Scientist: The target is a Knr4/Smi1-like domain-containing protein from Bacillales: MDFTKLNIHEKNDNAEELEILEVEKEMGGKLPALYKMILRRMNGFLLDEGVSLYGTEDICERNSTWEVSIYAQGYIAIGDDSGGTVLLMVFEENATTVIGVDAGDMDPLNGVTIAFDIAEWIEKGCQMTY

The starting antibody Fv, numbered sequentially along each chain, is: VH: QVQLQQSGPELVRPGVSVKISCKGSGYTFTSGSMHWVKQSHAESLEWIGVISPKSGKTNYNQKFKDKATMTVDISSSTAYLELARLTSEDSAIYYCARRNFEPRVEDYWGQGTLVTVSS VL: DIVMTQTPKFLLVSAGDKVTITCKASQSISKSLTWYQQKPGQSPKLLIYYASKRYTGVPDRFTGSGYGTDFTFTISTVQAEDLAVYFCQQNYSKNTTFGGGTKVEIK

The predicted pose of the binder on its target:
Amino acid sequence: MDFTKLNIHEKNDNAEELEILEVEKEMGGKLPALYKMILRRMNGFLLDEGVSLYGTEDICERNSTWEVSIYAQGYIAIGDDSGGTVLLMVFEENATTVIGVDAGDMDPLNGVTIAFDIAEWIEKGCQMTY
Amino acid sequence: QVQLQQSGPELVRPGVSVKISCKGSGYTFTSGSMHWVKQSHAESLEWIGVISPKSGKTNYNQKFKDKATMTVDISSSTAYLELARLTSEDSAIYYCARRNFEPRVEDYWGQGTLVTVSS
Amino acid sequence: DIVMTQTPKFLLVSAGDKVTITCKASQSISKSLTWYQQKPGQSPKLLIYYASKRYTGVPDRFTGSGYGTDFTFTISTVQAEDLAVYFCQQNYSKNTTFGGGTKVEIK
Repeated sequence: MDFTKLNIHEKNDNAEELEILEVEKEMGGKLPALYKMILRRMNGFLLDEGVSLYGTEDICERNSTWEVSIYAQGYIAIGDDSGGTVLLMVFEENATTVIGVDAGDMDPLNGVTIAFDIAEWIEKGCQMTY
Repeated sequence: QVQLQQSGPELVRPGVSVKISCKGSGYTFTSGSMHWVKQSHAESLEWIGVISPKSGKTNYNQKFKDKATMTVDISSSTAYLELARLTSEDSAIYYCARRNFEPRVEDYWGQGTLVTVSS
Repeated sequence: DIVMTQTPKFLLVSAGDKVTITCKASQSISKSLTWYQQKPGQSPKLLIYYASKRYTGVPDRFTGSGYGTDFTFTISTVQAEDLAVYFCQQNYSKNTTFGGGTKVEIK
């Protein structure tokens, strides 16, 4: 997985397997496999453009504070754009698609597809154009 | 160019209702949600709530739940804020604002609608 | 709700002075803090997002810093055109909230 197109402002070291397992235990489900692959290379980051990907230290609290389990049942928030857009994936191991939703409504029905494959999204520089 | 054009100033008596409009242009109206913000004086901004144009779903700040009603008309690309049973405390500038339209593009704010409640 | 406490409420300064504004959150909001500028008769304009990132076109005299509960906004050498009210806003929860604002006036 190629990260060279990312304009990284801040990043964390690779996630350990125990850290990923503790997230899955706390959230009661399997994280998307492609998202876990990203975490094993870079455990969350912030880009200069304001796009963030949550790491294992943040994702549980972020999903709780966004109230994702209430307003976007069956989804997990994996990042945001620092400007009012939250990035969701279906909370299933085989999920690949990233959708953007307004943080205020947190409604997948109003969501916009950001990328059909999160790994390709990363390799293309995390563009938010829809 | 994105533009949010709000209806003009309102001078009203206590006890009536007022309905403010916010017309969006230069973008796909259903591609994002519309926020409303109250400014009662220069140092006071309060978030009223948000409405999704696509679904009509709303989320209100609890302080405004019994005061404000947000609606949309997709065919005219217009959002509405209705304020009920006005009192002097409702005198303020009301803004519509749009967020999250592109990763590099910030908030767009309407010019504001002044509501004055006189006795 | 997350309460944002902004200080001071008012600053009267001379051109060239340094301005410092503080915003304190009632709970941790990580870096999810935005700074707005509102000039007289205008709508608010975005200056800084994610606590420290300048929005495109914002002069480098405007800076932000902080993490968790304590955030600082600075104008390094204030200019006459910086006369405005400045607001912080948390984007950490669905019910976004603003600080009480800081009015900056230039002598």

Every structure and outcome here is a computed prediction, not a lab measurement.

The starting design has no reliable pose, so heavy S33 in CDR-H1 has no assignable contacts. Is heavy S33->L predicted to gain affinity?

Colleague: No, predicted affinity falls. The pose stays uncertain, so contacts cannot explain why.

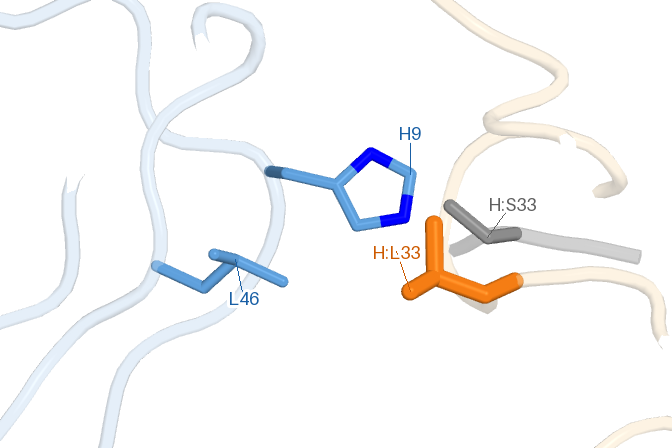
Heavy S33->L with target H9 and L46; close-ups show old side chains in gray, new ones in orange and target residues in blue. These views use one predicted model apiece and draw its polar contacts as dashes; only those that persist from model to model count as bonds in the text.

Scientist: Is modelled binding diminished with heavy S33->R instead?

Colleague: Yes, diminished, again without a trustworthy pose. The starting design remains the incumbent.

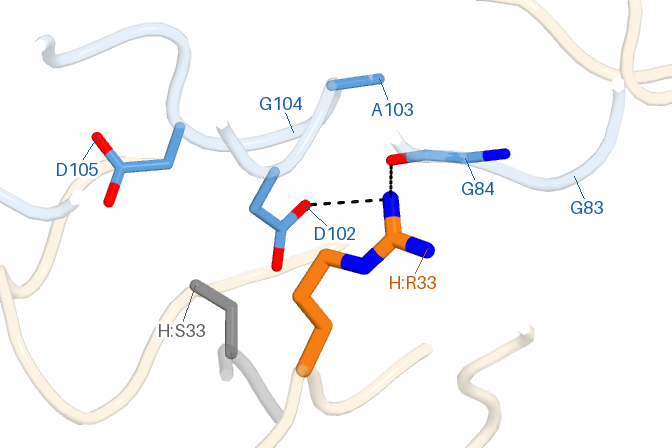
Heavy S33->R with target G83, G84 and D102 through D105.

Scientist: Light Y50 in CDR-L2 also lacks assignable contacts. Quick check on light Y50->V: predicted gain, loss, or wash?

Colleague: A large gain, making this the incumbent. A pose emerges, with valine against target S82. Perhaps tyrosine is too bulky to let that loop approach.

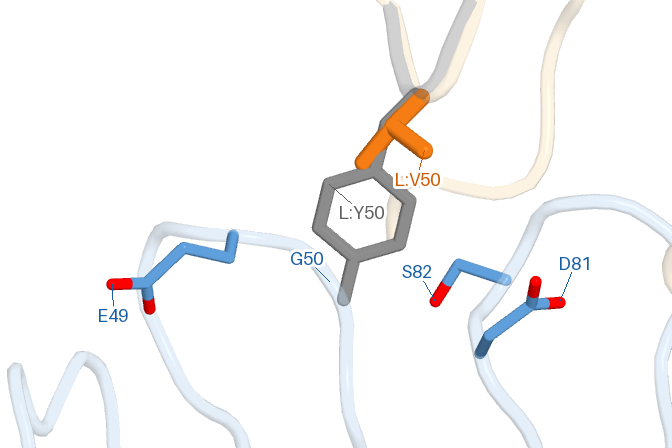
Light Y50->V with target E49, G50, D81 and S82.

Scientist: Light Y92 in CDR-L3 rests against target R62 and hydrogen-bonds to it through the backbone. Does light Y92->N raise predicted affinity?

Colleague: No, it is about unchanged, so the incumbent stays. Asparagine keeps the backbone bond and trades the packing for another hydrogen bond, apparently an even exchange.

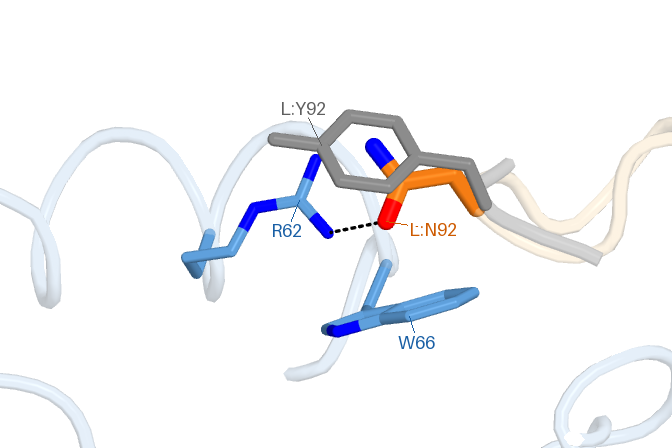
Light Y92->N with target R62 and W66.

Scientist: Heavy E102 in CDR-H3 lies against target Y130. Does heavy E102->I diminish modelled binding?

Colleague: No, it is about level, and the edit is not kept. Isoleucine reaches a largely nonpolar patch at target T85, G100, V112, I114 and M128. However, light K94 loses contact with target W66 and G104, which may offset that.

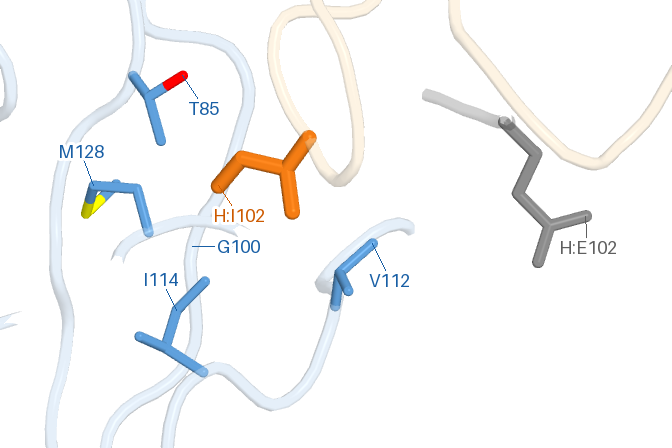
Heavy E102->I with target T85, G100, V112, I114 and M128.

Scientist: Heavy V105 in CDR-H3 makes no consistent contact. Heavy V105->F: predicted gain, loss, or wash?

Colleague: A gain, and the new incumbent. The ring reaches target D81 and G83, while heavy F101 picks up target G100 and V101. Phenylalanine probably fills space that valine leaves empty.

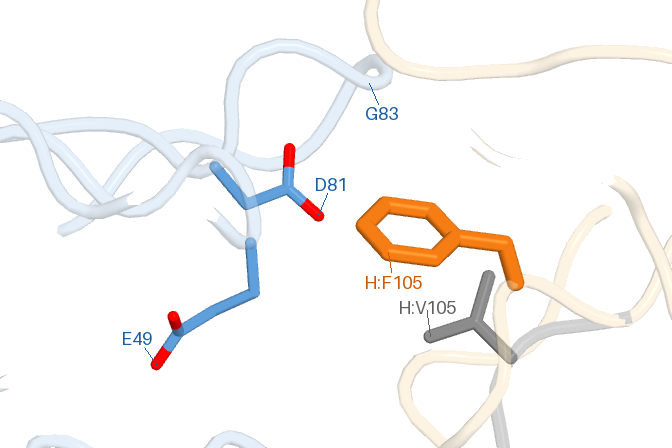
Heavy V105->F with target E49, D81 and G83.

Scientist: Heavy H35 in CDR-H1 hydrogen-bonds to target D102. Is heavy H35->V expected to improve affinity?

Colleague: No, predicted affinity drops sharply and the pose becomes unreliable. Valine cannot hydrogen-bond to the carboxylate, suggesting that this bond anchors the complex.

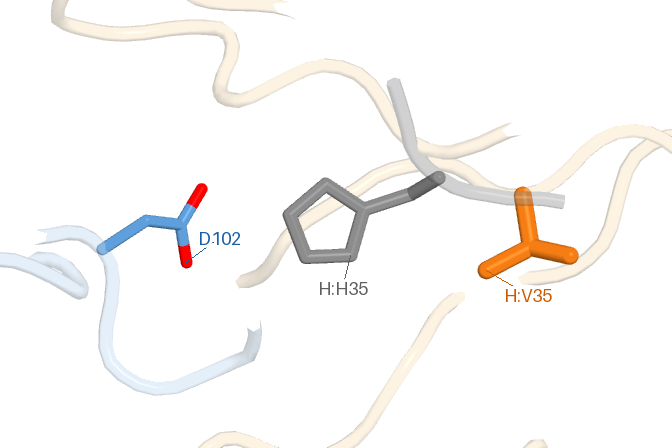
Heavy H35->V with target D102.

Scientist: Heavy P103 in CDR-H3 has no lasting contact. Is modelled binding weaker with heavy P103->T?

Colleague: No, it is about the same, so proline stays. Threonine only grazes target Y130, so this position probably contributes little directly.

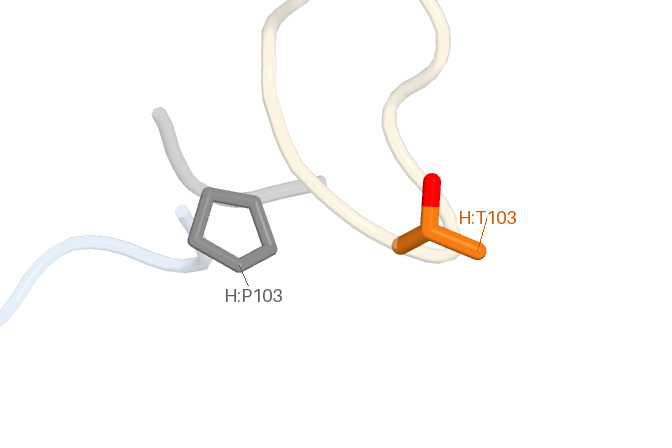
Heavy P103->T, with no target residue close enough to draw.

Scientist: Heavy S55 in CDR-H2 hydrogen-bonds to target D107, light Y92 holds target R62, and light S93 brushes target T65 and W66. Heavy S55->V/light Y92->E/light S93->Y: predicted gain, loss, or wash?

Colleague: A loss. Valine gives up the hydrogen bond. Glutamate forms a salt bridge with target R62 but sits near the like charge of target D80, and tyrosine meets target T65. The lost bond or repulsion could be responsible, but neither is isolated.

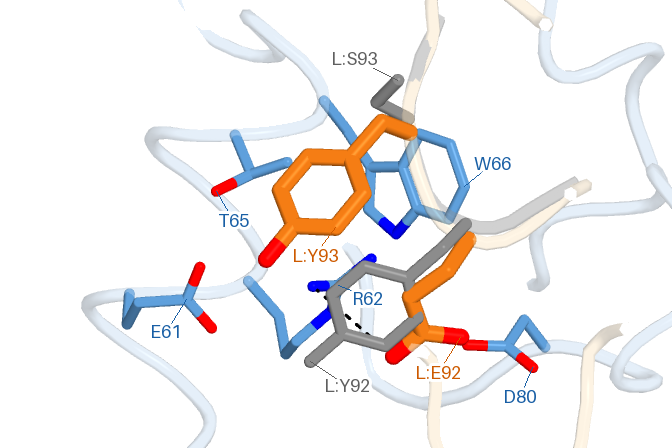
Light Y92->E/S93->Y with target E61, R62, T65, W66 and D80.

Scientist: Light K31 and S32 in CDR-L1 touch target L46 and S82 respectively, and light N91 in CDR-L3 touches target G83. Does light K31->R/S32->M/N91->W improve predicted affinity?

Colleague: No, it reduces it. Those contacts persist, methionine adds target W66 and D80, and tryptophan adds target G84. But light Y67, in the framework, loses its hydrogen bond to target E10. The combined bulk may disturb the fit.

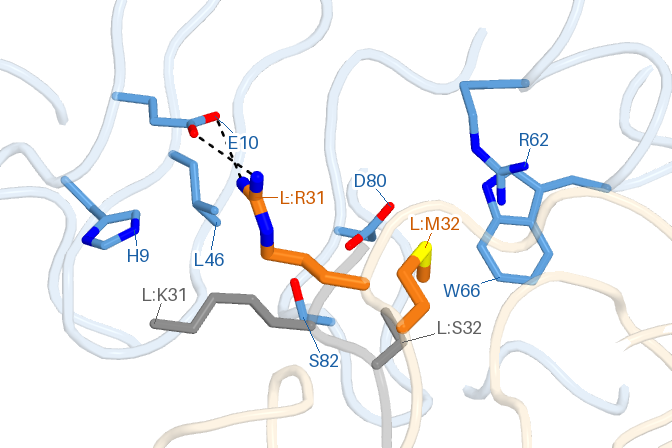
Light K31->R/S32->M with target H9, E10, L46, R62, W66, D80 and S82.

Scientist: Heavy F101 covers target T85, G100, V101 and V112, heavy E102 now just grazes target Y130, and light Y92 holds target R62. Is modelled binding diminished with heavy F101->P/heavy E102->I/light Y92->N?

Colleague: No, it is enhanced, and all three edits enter the incumbent. Proline keeps the ring's partners, isoleucine nestles against target V112, I114, M128 and T129, and asparagine hydrogen-bonds to target R62. New hydrogen bonds join heavy R104 to target D81, and heavy G32 to target N110.

Proline may shape the loop so that isoleucine's packing pays off. The other two edits were neutral singly, but on an earlier incumbent, so proline cannot take sole credit.

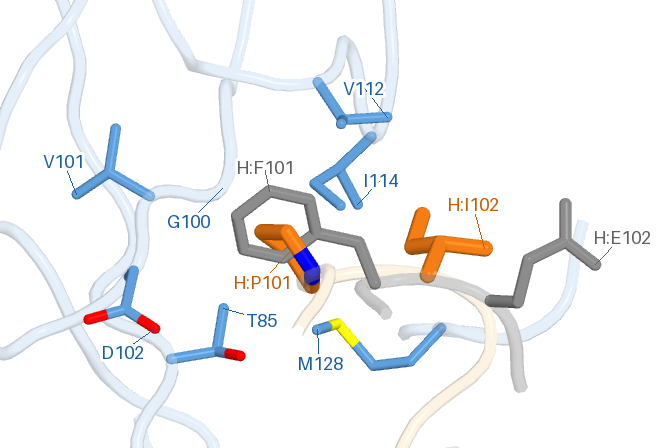
Heavy F101->P/E102->I with target T85, G100, V101, D102, V112, I114 and M128.

Scientist: Heavy F105 now rests on target G83. Heavy F105->Y: predicted gain, loss, or wash?

Colleague: A large loss. Tyrosine makes no stable contact, and heavy P101 leaves target G100 and V101. The added hydroxyl may find neither room nor a partner there.

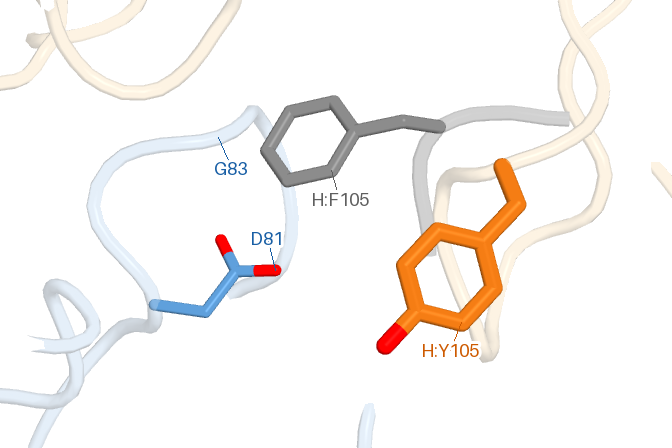
Heavy F105->Y with target D81 and G83.

Scientist: In the incumbent, heavy S33 sits against target D102 and hydrogen-bonds to target D105 and N110. Is heavy S33->F a predicted affinity gain?

Colleague: No, a steep loss. The pose shifts, the ring finds no steady partner, and heavy G32, S55 and N59 lose hydrogen bonds. This site seems to need a small polar residue, consistent with leucine and arginine also faring worse.

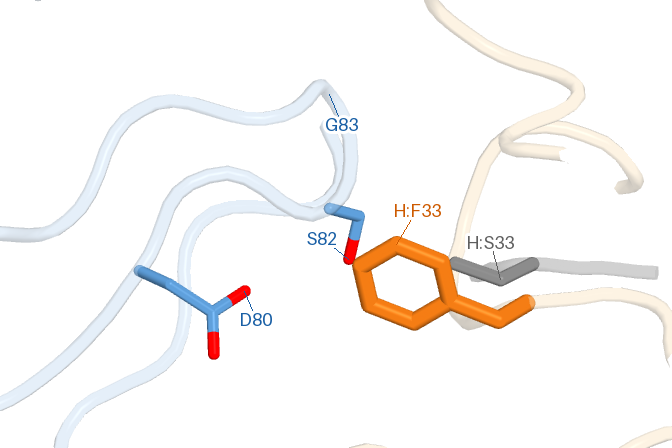
Heavy S33->F with target D80, S82 and G83.

Scientist: Heavy G32 bonds through its backbone to target N110, heavy F105 touches target G83, and light S93 skims target T65 and W66. Does heavy G32->K/heavy F105->L/light S93->V diminish modelled binding?

Colleague: Yes, greatly. Lysine makes no steady contact, leucine only grazes target Y130, and valine meets target T65. Heavy P101 and R104 also lose contacts. Either heavy edit could unseat the loops, but their effects cannot be separated.

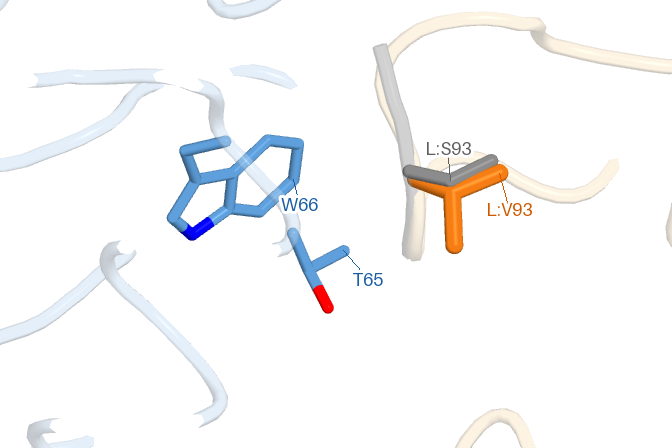
Light S93->V with target T65 and W66.

Scientist: Heavy S52 in CDR-H2 hydrogen-bonds to target D107 and touches target N110. Heavy S52->N: predicted gain, loss, or wash?

Colleague: A loss. Asparagine keeps both partners and adds packing against target D107, but heavy G32 loses its bond to target N110, and heavy P101 leaves target V112. Even this modest enlargement may push neighbouring loops away.

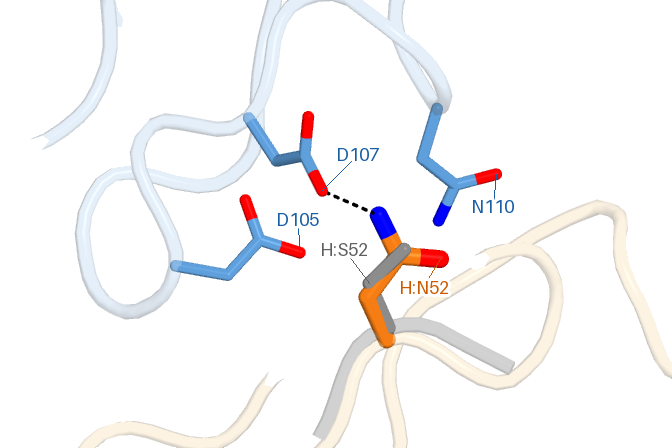
Heavy S52->N with target D105, D107 and N110.

Scientist: Heavy P101 lies on target T85, G100, V101 and V112. Does heavy P101->Y raise predicted affinity?

Colleague: No, it lowers it sharply. Tyrosine sits over target G83, G84 and T85 instead, and heavy R104 loses its bonds to the backbone of target E49 and D81. Phenylalanine fitted here earlier, so size alone is an unlikely explanation; the hydroxyl or loss of proline's constraint may matter.

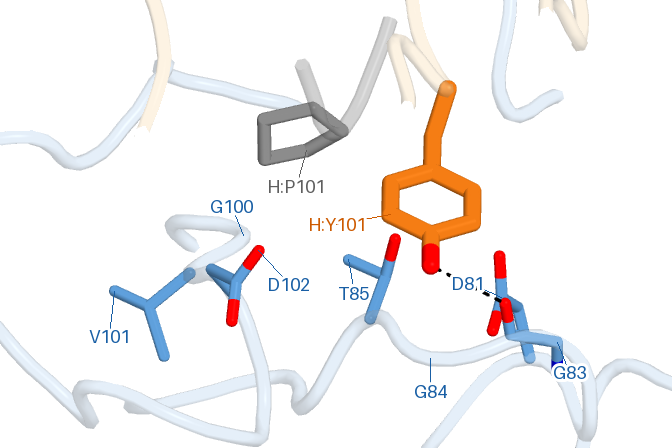
Heavy P101->Y with target D81, G83, G84, T85 and G100 through D102.

Scientist: Which design is best overall?

Colleague: The one carrying heavy F101->P/E102->I/V105->F and light Y50->V/Y92->N, predicted to bind far better than the start, with a confident interface: VH: QVQLQQSGPELVRPGVSVKISCKGSGYTFTSGSMHWVKQSHAESLEWIGVISPKSGKTNYNQKFKDKATMTVDISSSTAYLELARLTSEDSAIYYCARRNPIPRFEDYWGQGTLVTVSS VL: DIVMTQTPKFLLVSAGDKVTITCKASQSISKSLTWYQQKPGQSPKLLIYVASKRYTGVPDRFTGSGYGTDFTFTISTVQAEDLAVYFCQQNNSKNTTFGGGTKVEIK

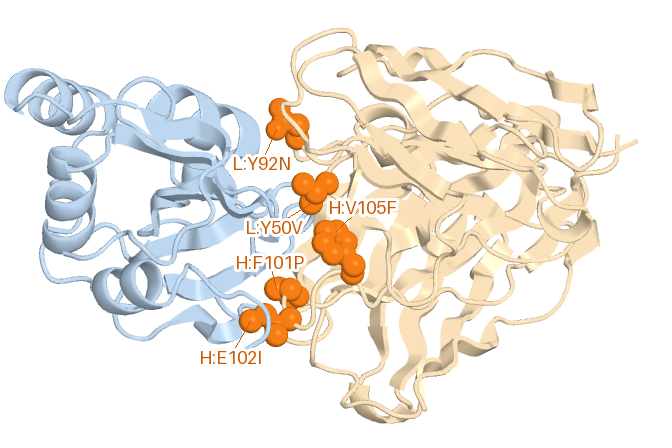
The final complex, with the target pale blue, the binder pale orange and side chains that differ from the start as orange spheres.

Scientist: What does this target want from a binder?

Colleague: The predictions favor polar partners for the acidic stretch at target D102, D105 and D107. Heavy S33, H35, S52 and S55 supply hydrogen bonds, while heavy R99 and K57 add salt bridges. Heavy R104 likewise pairs with target D81, and light K53 with target D48.

They also favor fitted nonpolar residues: heavy P101 and I102 on the patch around target V112, heavy F105 on target G83, and compact light V50 beside target S82. Light position 92 accepts tyrosine or asparagine against target R62.

They disfavor enlarging heavy S33 or S52, removing the hydrogen bond from heavy H35, and placing tyrosine at heavy 101, heavy 105 or light 50. Extra local contacts tend not to help when established ones are lost elsewhere.